# Fitting a helical minibinder to an IraD/Gp25-like domain

This site posed a mixed chemical problem. On the target, an IraD/Gp25-like domain-containing protein, nonpolar side chains lay among charged ones, across a helix and a neighboring strand. A binder had to cover that surface while compensating for any water it stripped from polar groups.

Target sequence: MKGMDAKTGKALEEIDHLKQSIIDILTTPVNSRIMRRSYGSRLFELVDKPVNRDLTLEIYAATAEALGKFEMRFKLEKVKMTEVKEGKVTLDLEGLYVPSGKNIRFDGVVV

Starting minibinder, 74 residues: DAAEIRQQIGIFLNLLKDLIEQGKLEKDPEDVYQVNRILARLVERYEAAGWSDPEYEEFKRQFEEVRAKYGLPQ

The structures and changes in binding described here were all predicted, and none was measured. Each round put one binder mutation into the current lead, meaning the best design up to that point.

## Helix 1 against the target's helix and strand

Round 1 tried L15→N, replacing a leucine that rested against the target's Y60. The mutation was predicted to weaken binding. No reliable bound structure emerged, but a small polar amide was probably a poor substitute for hydrocarbon beside an aromatic ring.

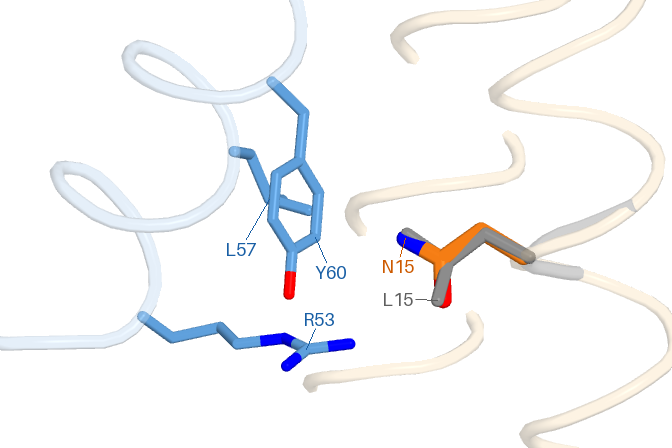
L15→N overlaid on the earlier pose, with the old side chain in gray, the new one in orange and target residues R53, L57 and Y60 in blue. Dashes in these pictures mark polar contacts in a single prediction; the text counts only contacts that most of the models share.

In round 2, F12→L changed a residue whose ring lay across the target's L57, Y60 and A61. This was expected to hurt. The variant's placement was uncertain, though leucine may have been too small to cover the same patch.

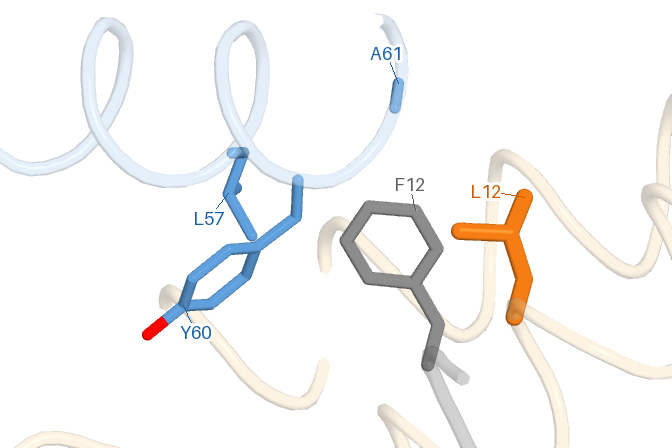
F12→L beside the target's L57, Y60 and A61.

Round 3 introduced E4→Y where glutamate had leaned against the target's K69. Tyrosine was predicted to destabilize the complex. Its contacts could not be assigned, so a poor fit for the bulky ring was only a possible explanation.

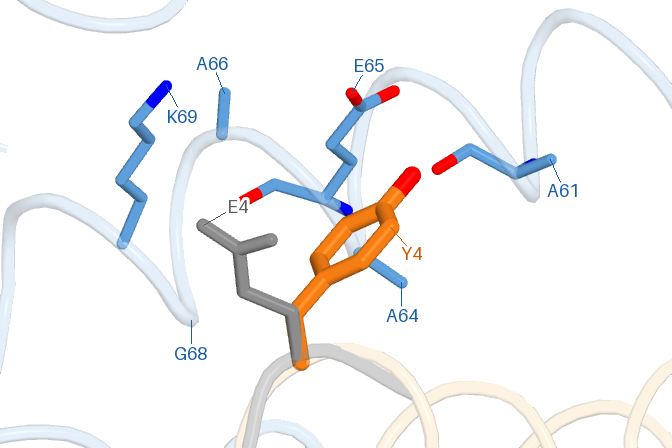
E4→Y laid onto the earlier pose, near target residues including E65, G68 and K69.

Round 4 revisited the leucine touching the target's Y60, this time with L15→F. The swap was predicted to be damaging, and it yielded no trustworthy pose. Phenylalanine kept the position nonpolar, which suggested that size or shape mattered as well.

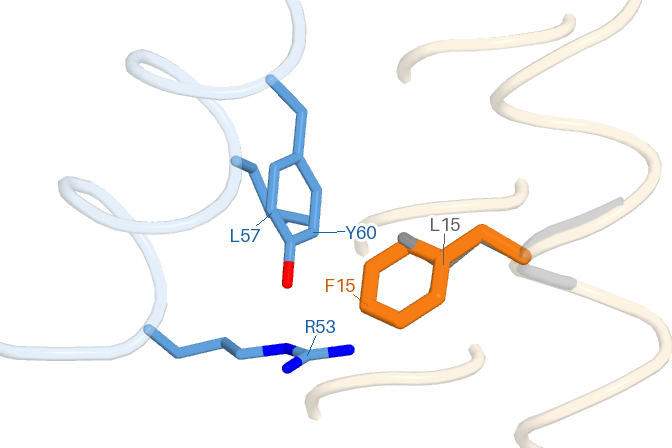
L15→F superimposed on the earlier pose, with the target's R53, L57 and Y60.

The mutation in round 5 was N14→F. The asparagine had hydrogen-bonded to the target's backbone at E77 and lain against its K78. Phenylalanine was expected to hurt. The model left the binding geometry unresolved, but a phenyl ring could not have replaced that hydrogen bond, a likely cost.

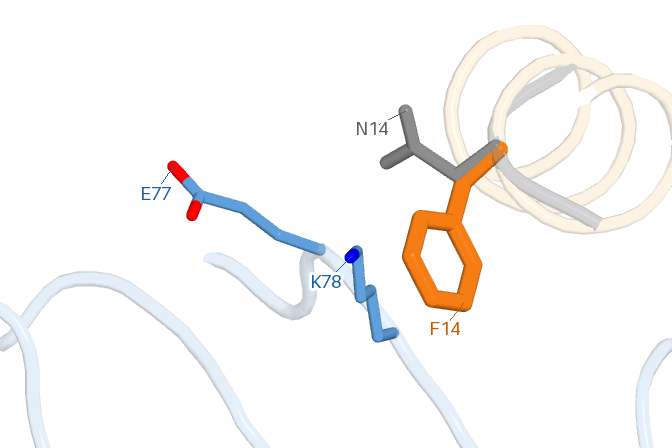
N14→F placed on the earlier pose, next to the target's E77 and K78.

Round 6 tested Q7→F on a glutamine that hydrogen-bonded to the target's backbone at A64 and L76 and also nestled against L76. It was predicted to weaken binding. Without a dependable structure, the plausible reading was that a ring could not satisfy the backbone groups the amide had bridged.

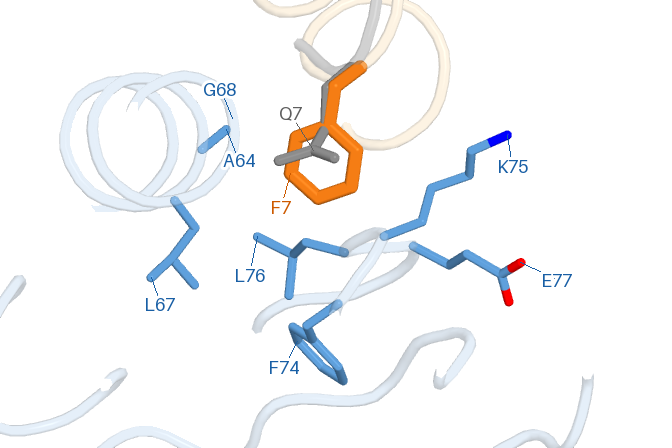
Q7→F overlaid on the earlier pose, among target residues including A64, G68 and L76.

## Helix 2 beside the target's helix

Round 7 made Q34→L, removing a glutamine that hydrogen-bonded to the target's D54 and touched its L57. Leucine was predicted to destabilize the complex, so the starting design remained the current lead. The variant could not be positioned reliably, although losing the polar partner for D54 may have outweighed any nonpolar gain.

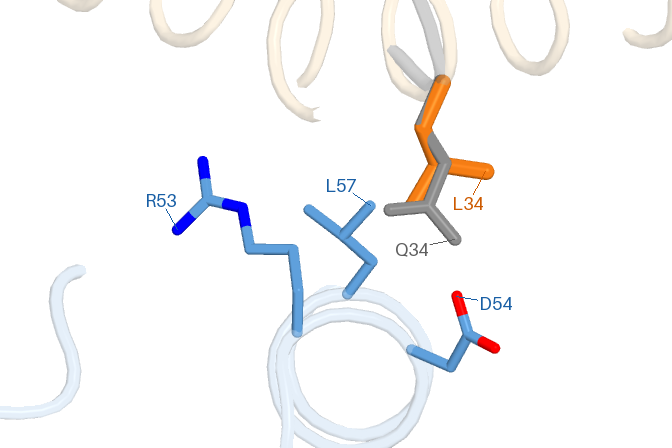
Q34→L laid onto the earlier pose, facing the target's R53, D54 and L57.

## The N-terminal ends of helices 1 and 2

In round 8, E4→I replaced the glutamate lying against the target's K69. This was predicted to strengthen binding, and the variant became the current lead. Isoleucine touched both E65 and K69 on the target. Elsewhere, the binder's Q8 gained a hydrogen bond to the target's A61 backbone, while its Q7 lost the one to L76. A compact nonpolar group probably suited the hydrocarbon stems of E65 and K69, and removing a negative charge near E65 may also have contributed.

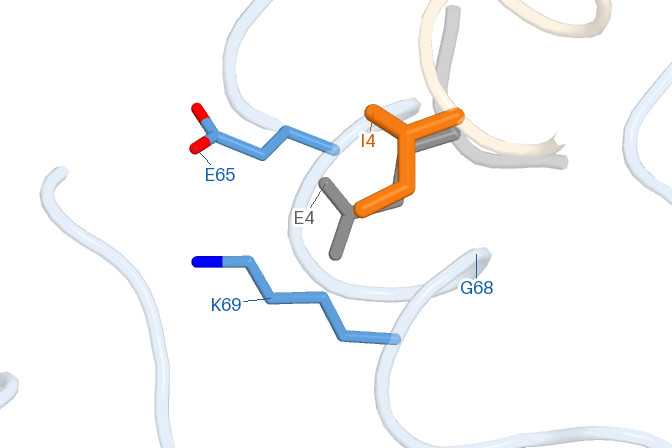
E4→I with the target's E65, G68 and K69.

Round 9 exchanged that isoleucine, in contact with the target's E65 and K69, for its isomer through I4→L. The change was expected to hurt. Leucine kept K69 but touched the target's G68 instead of E65, suggesting that the position of the branch determined how well the side chain fitted.

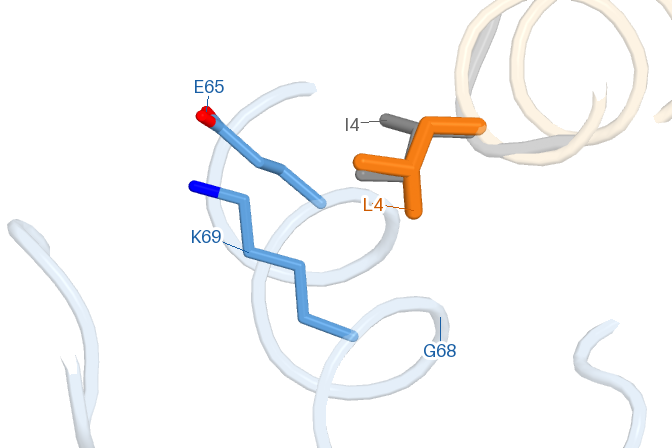
I4→L alongside target residues E65, G68 and K69.

Round 10 tried E30→S on helix 2, at a glutamate with no consistent contact to the target. Serine was predicted to be damaging, and no convincing pose resulted. The contacts did not explain this, although serine's lower helix propensity might have played a part.

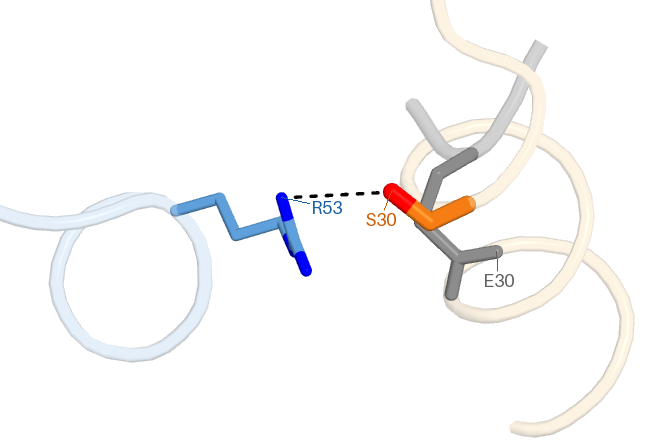
E30→S shown with the target's R53.

In round 11, Q8→I altered the helix 1 glutamine that now hydrogen-bonded to the target's A61 backbone. It was predicted to weaken binding. The bound arrangement was unclear, but isoleucine's inability to make that bond offered a likely reason.

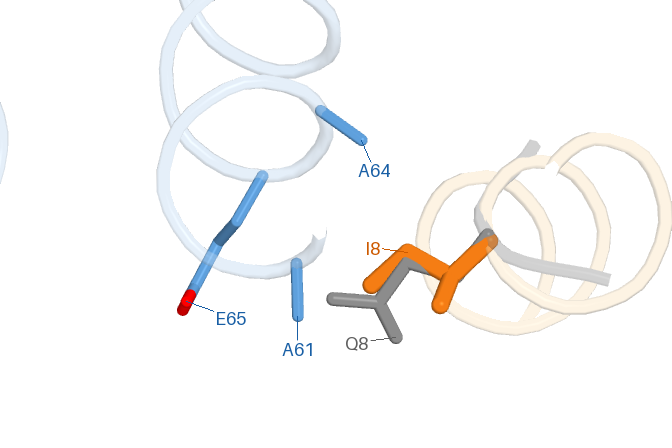
Q8→I near the target's A61, A64 and E65.

## Around the target's R53 and L57

Round 12 introduced D31→Y on helix 2, where aspartate had rested against the target's R53 and formed a salt bridge with it. Tyrosine was predicted to stabilize the complex greatly, and it joined I4 in the current lead. It lay against both R53 and L57 of the target, while D28, in a binder loop, took up a salt bridge to R53. The design thus appeared to cover more nonpolar surface while still giving the arginine a charged partner.

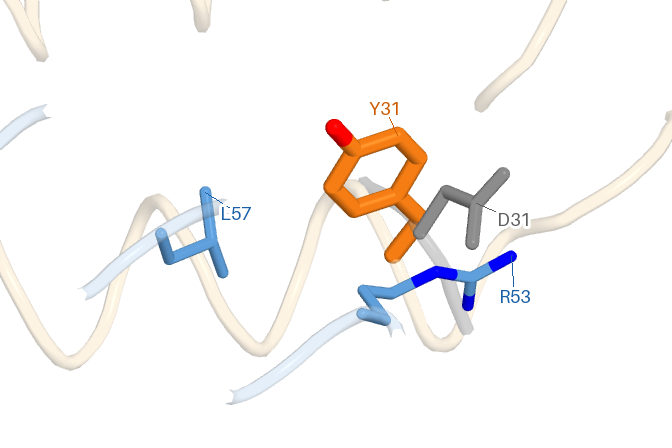
D31→Y beside target residues R53 and L57.

Round 13 followed with Y31→E, putting an acid in place of the ring that spanned the target's R53 and L57. This was expected to hurt badly. Glutamate touched only R53. Neither acid tried here reached L57, which supported the idea that the ring's broad surface mattered more than a negative charge.

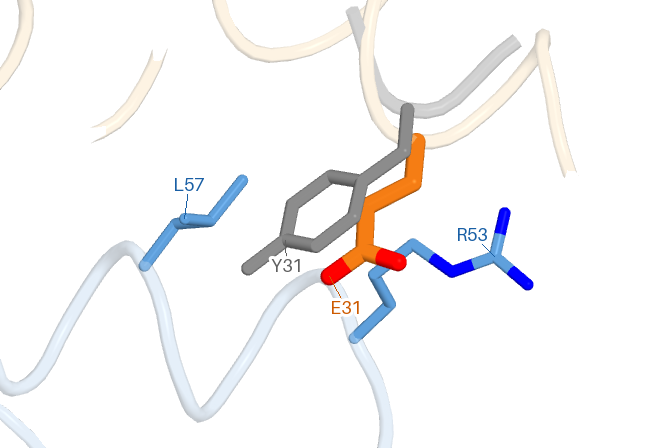
Y31→E with the target's R53 and L57.

Round 14 repeated F12→L, now in the presence of I4 and Y31, again removing the ring that covered the target's L57, Y60 and A61. It was predicted to weaken binding sharply, and the binder could not be placed with confidence. The gains elsewhere had apparently not made this phenylalanine dispensable.

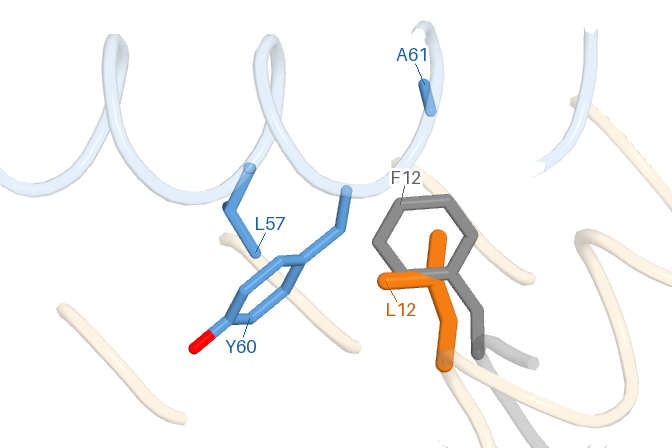
F12→L shown against target residues L57, Y60 and A61.

## Along the target's strand

In round 15, D18→Y replaced a helix 1 aspartate that formed a salt bridge with the target's K78. The mutation was predicted to be highly damaging. Tyrosine only grazed the target's K80. Unlike the same substitution at binder position 31, this one seemed to give up a charge pair for almost no packing in return.

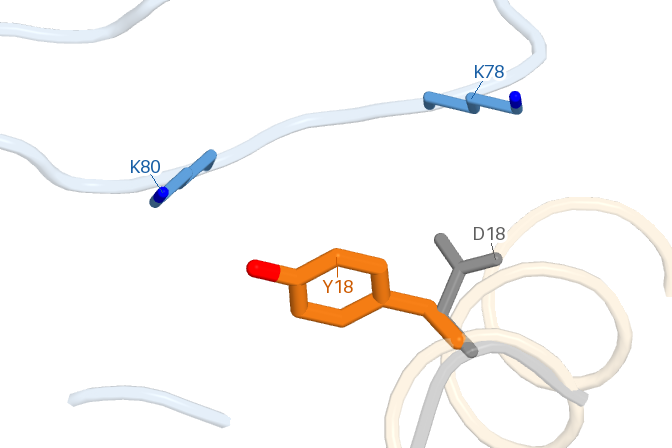
D18→Y near the target's K78 and K80.

Round 16 made I11→V, trimming one carbon from a side chain that touched the target's L76, E77 and K78. This was expected to help, and V11 was carried into the current lead. Valine kept L76 and E77 but no longer reached K78. The contacts alone did not explain the gain, though the smaller residue may have sat more comfortably against the strand.

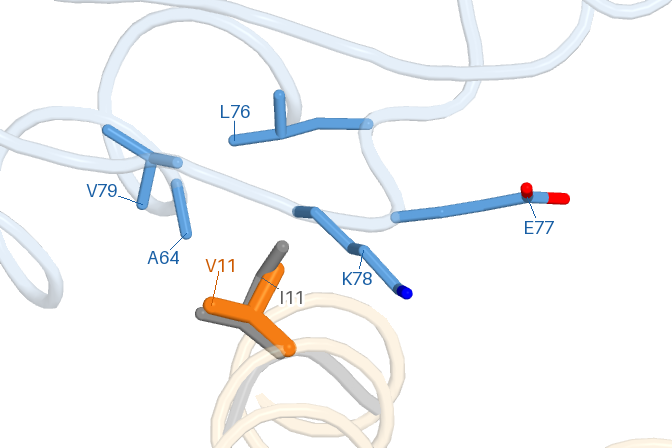
I11→V among the target's A64, L76, E77, K78 and V79.

## Helix 1 opposite the target's Y60 and A61

Round 17 tested Q8→S, shortening the side chain that hydrogen-bonded to the target's A61 backbone. Serine was predicted to destabilize the complex. It merely brushed the target's A64, and the binder's F12 lost contact with the target's L57. Taken with the isoleucine result, this suggested that position 8 needed both polarity and reach.

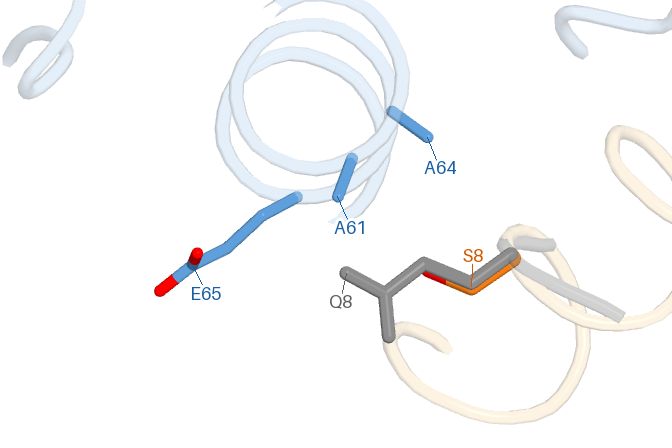
Q8→S beside target residues A61, A64 and E65.

In round 18, L15→I moved the branch point of the side chain resting on the target's Y60. The swap was predicted to weaken binding. Isoleucine still touched Y60, but the salt bridge between the binder's D18 and the target's K78 disappeared. Branching nearer the backbone may have shifted helix 1 enough to disturb that pair.

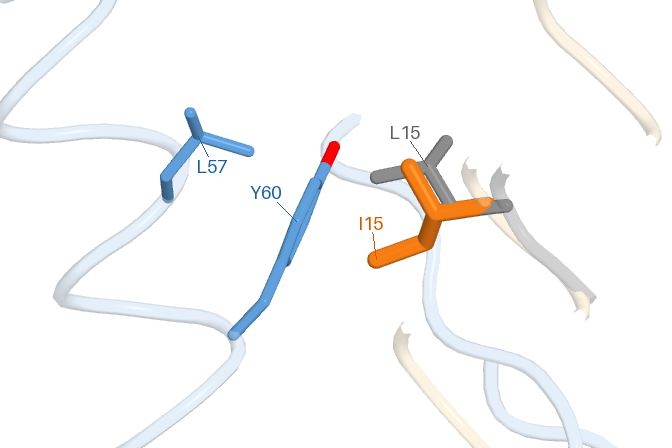
L15→I with the target's L57 and Y60.

## The whole interface

The best design carried E4→I, I11→V and D31→Y, which together were predicted to strengthen binding greatly over the start. Its interface was modelled with confidence, and the hydrogen bond from the binder's Q7 to the target's L76 backbone was present again.

Final sequence: DAAIIRQQIGVFLNLLKDLIEQGKLEKDPEYVYQVNRILARLVERYEAAGWSDPEYEEFKRQFEEVRAKYGLPQ

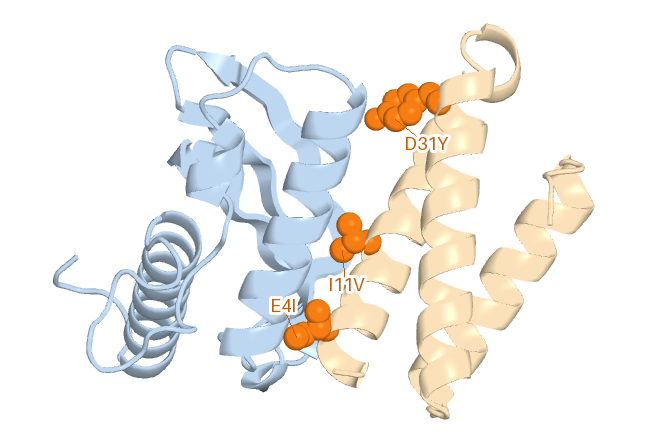
The final complex, with the target in pale blue, the binder in pale orange and the side chains that differ from the start as orange spheres.

Against this target, the predictions favored nonpolar side chains of particular shapes. On the binder, that meant aromatic rings at F12 and Y31, the first covering the target's L57, Y60 and A61 and the second its R53 and L57. It also meant leucine at position 15 against the target's Y60, isoleucine at 4 against its E65 and K69, and a small valine at 11 beside its strand.

Around these, the predictions favored keeping polar partners. The binder's amides Q7, Q8 and N14 reached the target's backbone, its Q34 hydrogen-bonded to the target's D54, and its D18 paired with the target's K78. Binder residues D28, I38 and E55 met the target's R53, L57 and K75, respectively, but were never varied.

The changes to avoid, by these predictions, were trading those amides or D18 for hydrophobic or aromatic groups, shortening Q8, removing either ring, and putting serine in place of E30. Extra bulk was no general remedy, and at binder positions 4 and 15 even a swap between leucine and isoleucine was expected to hurt.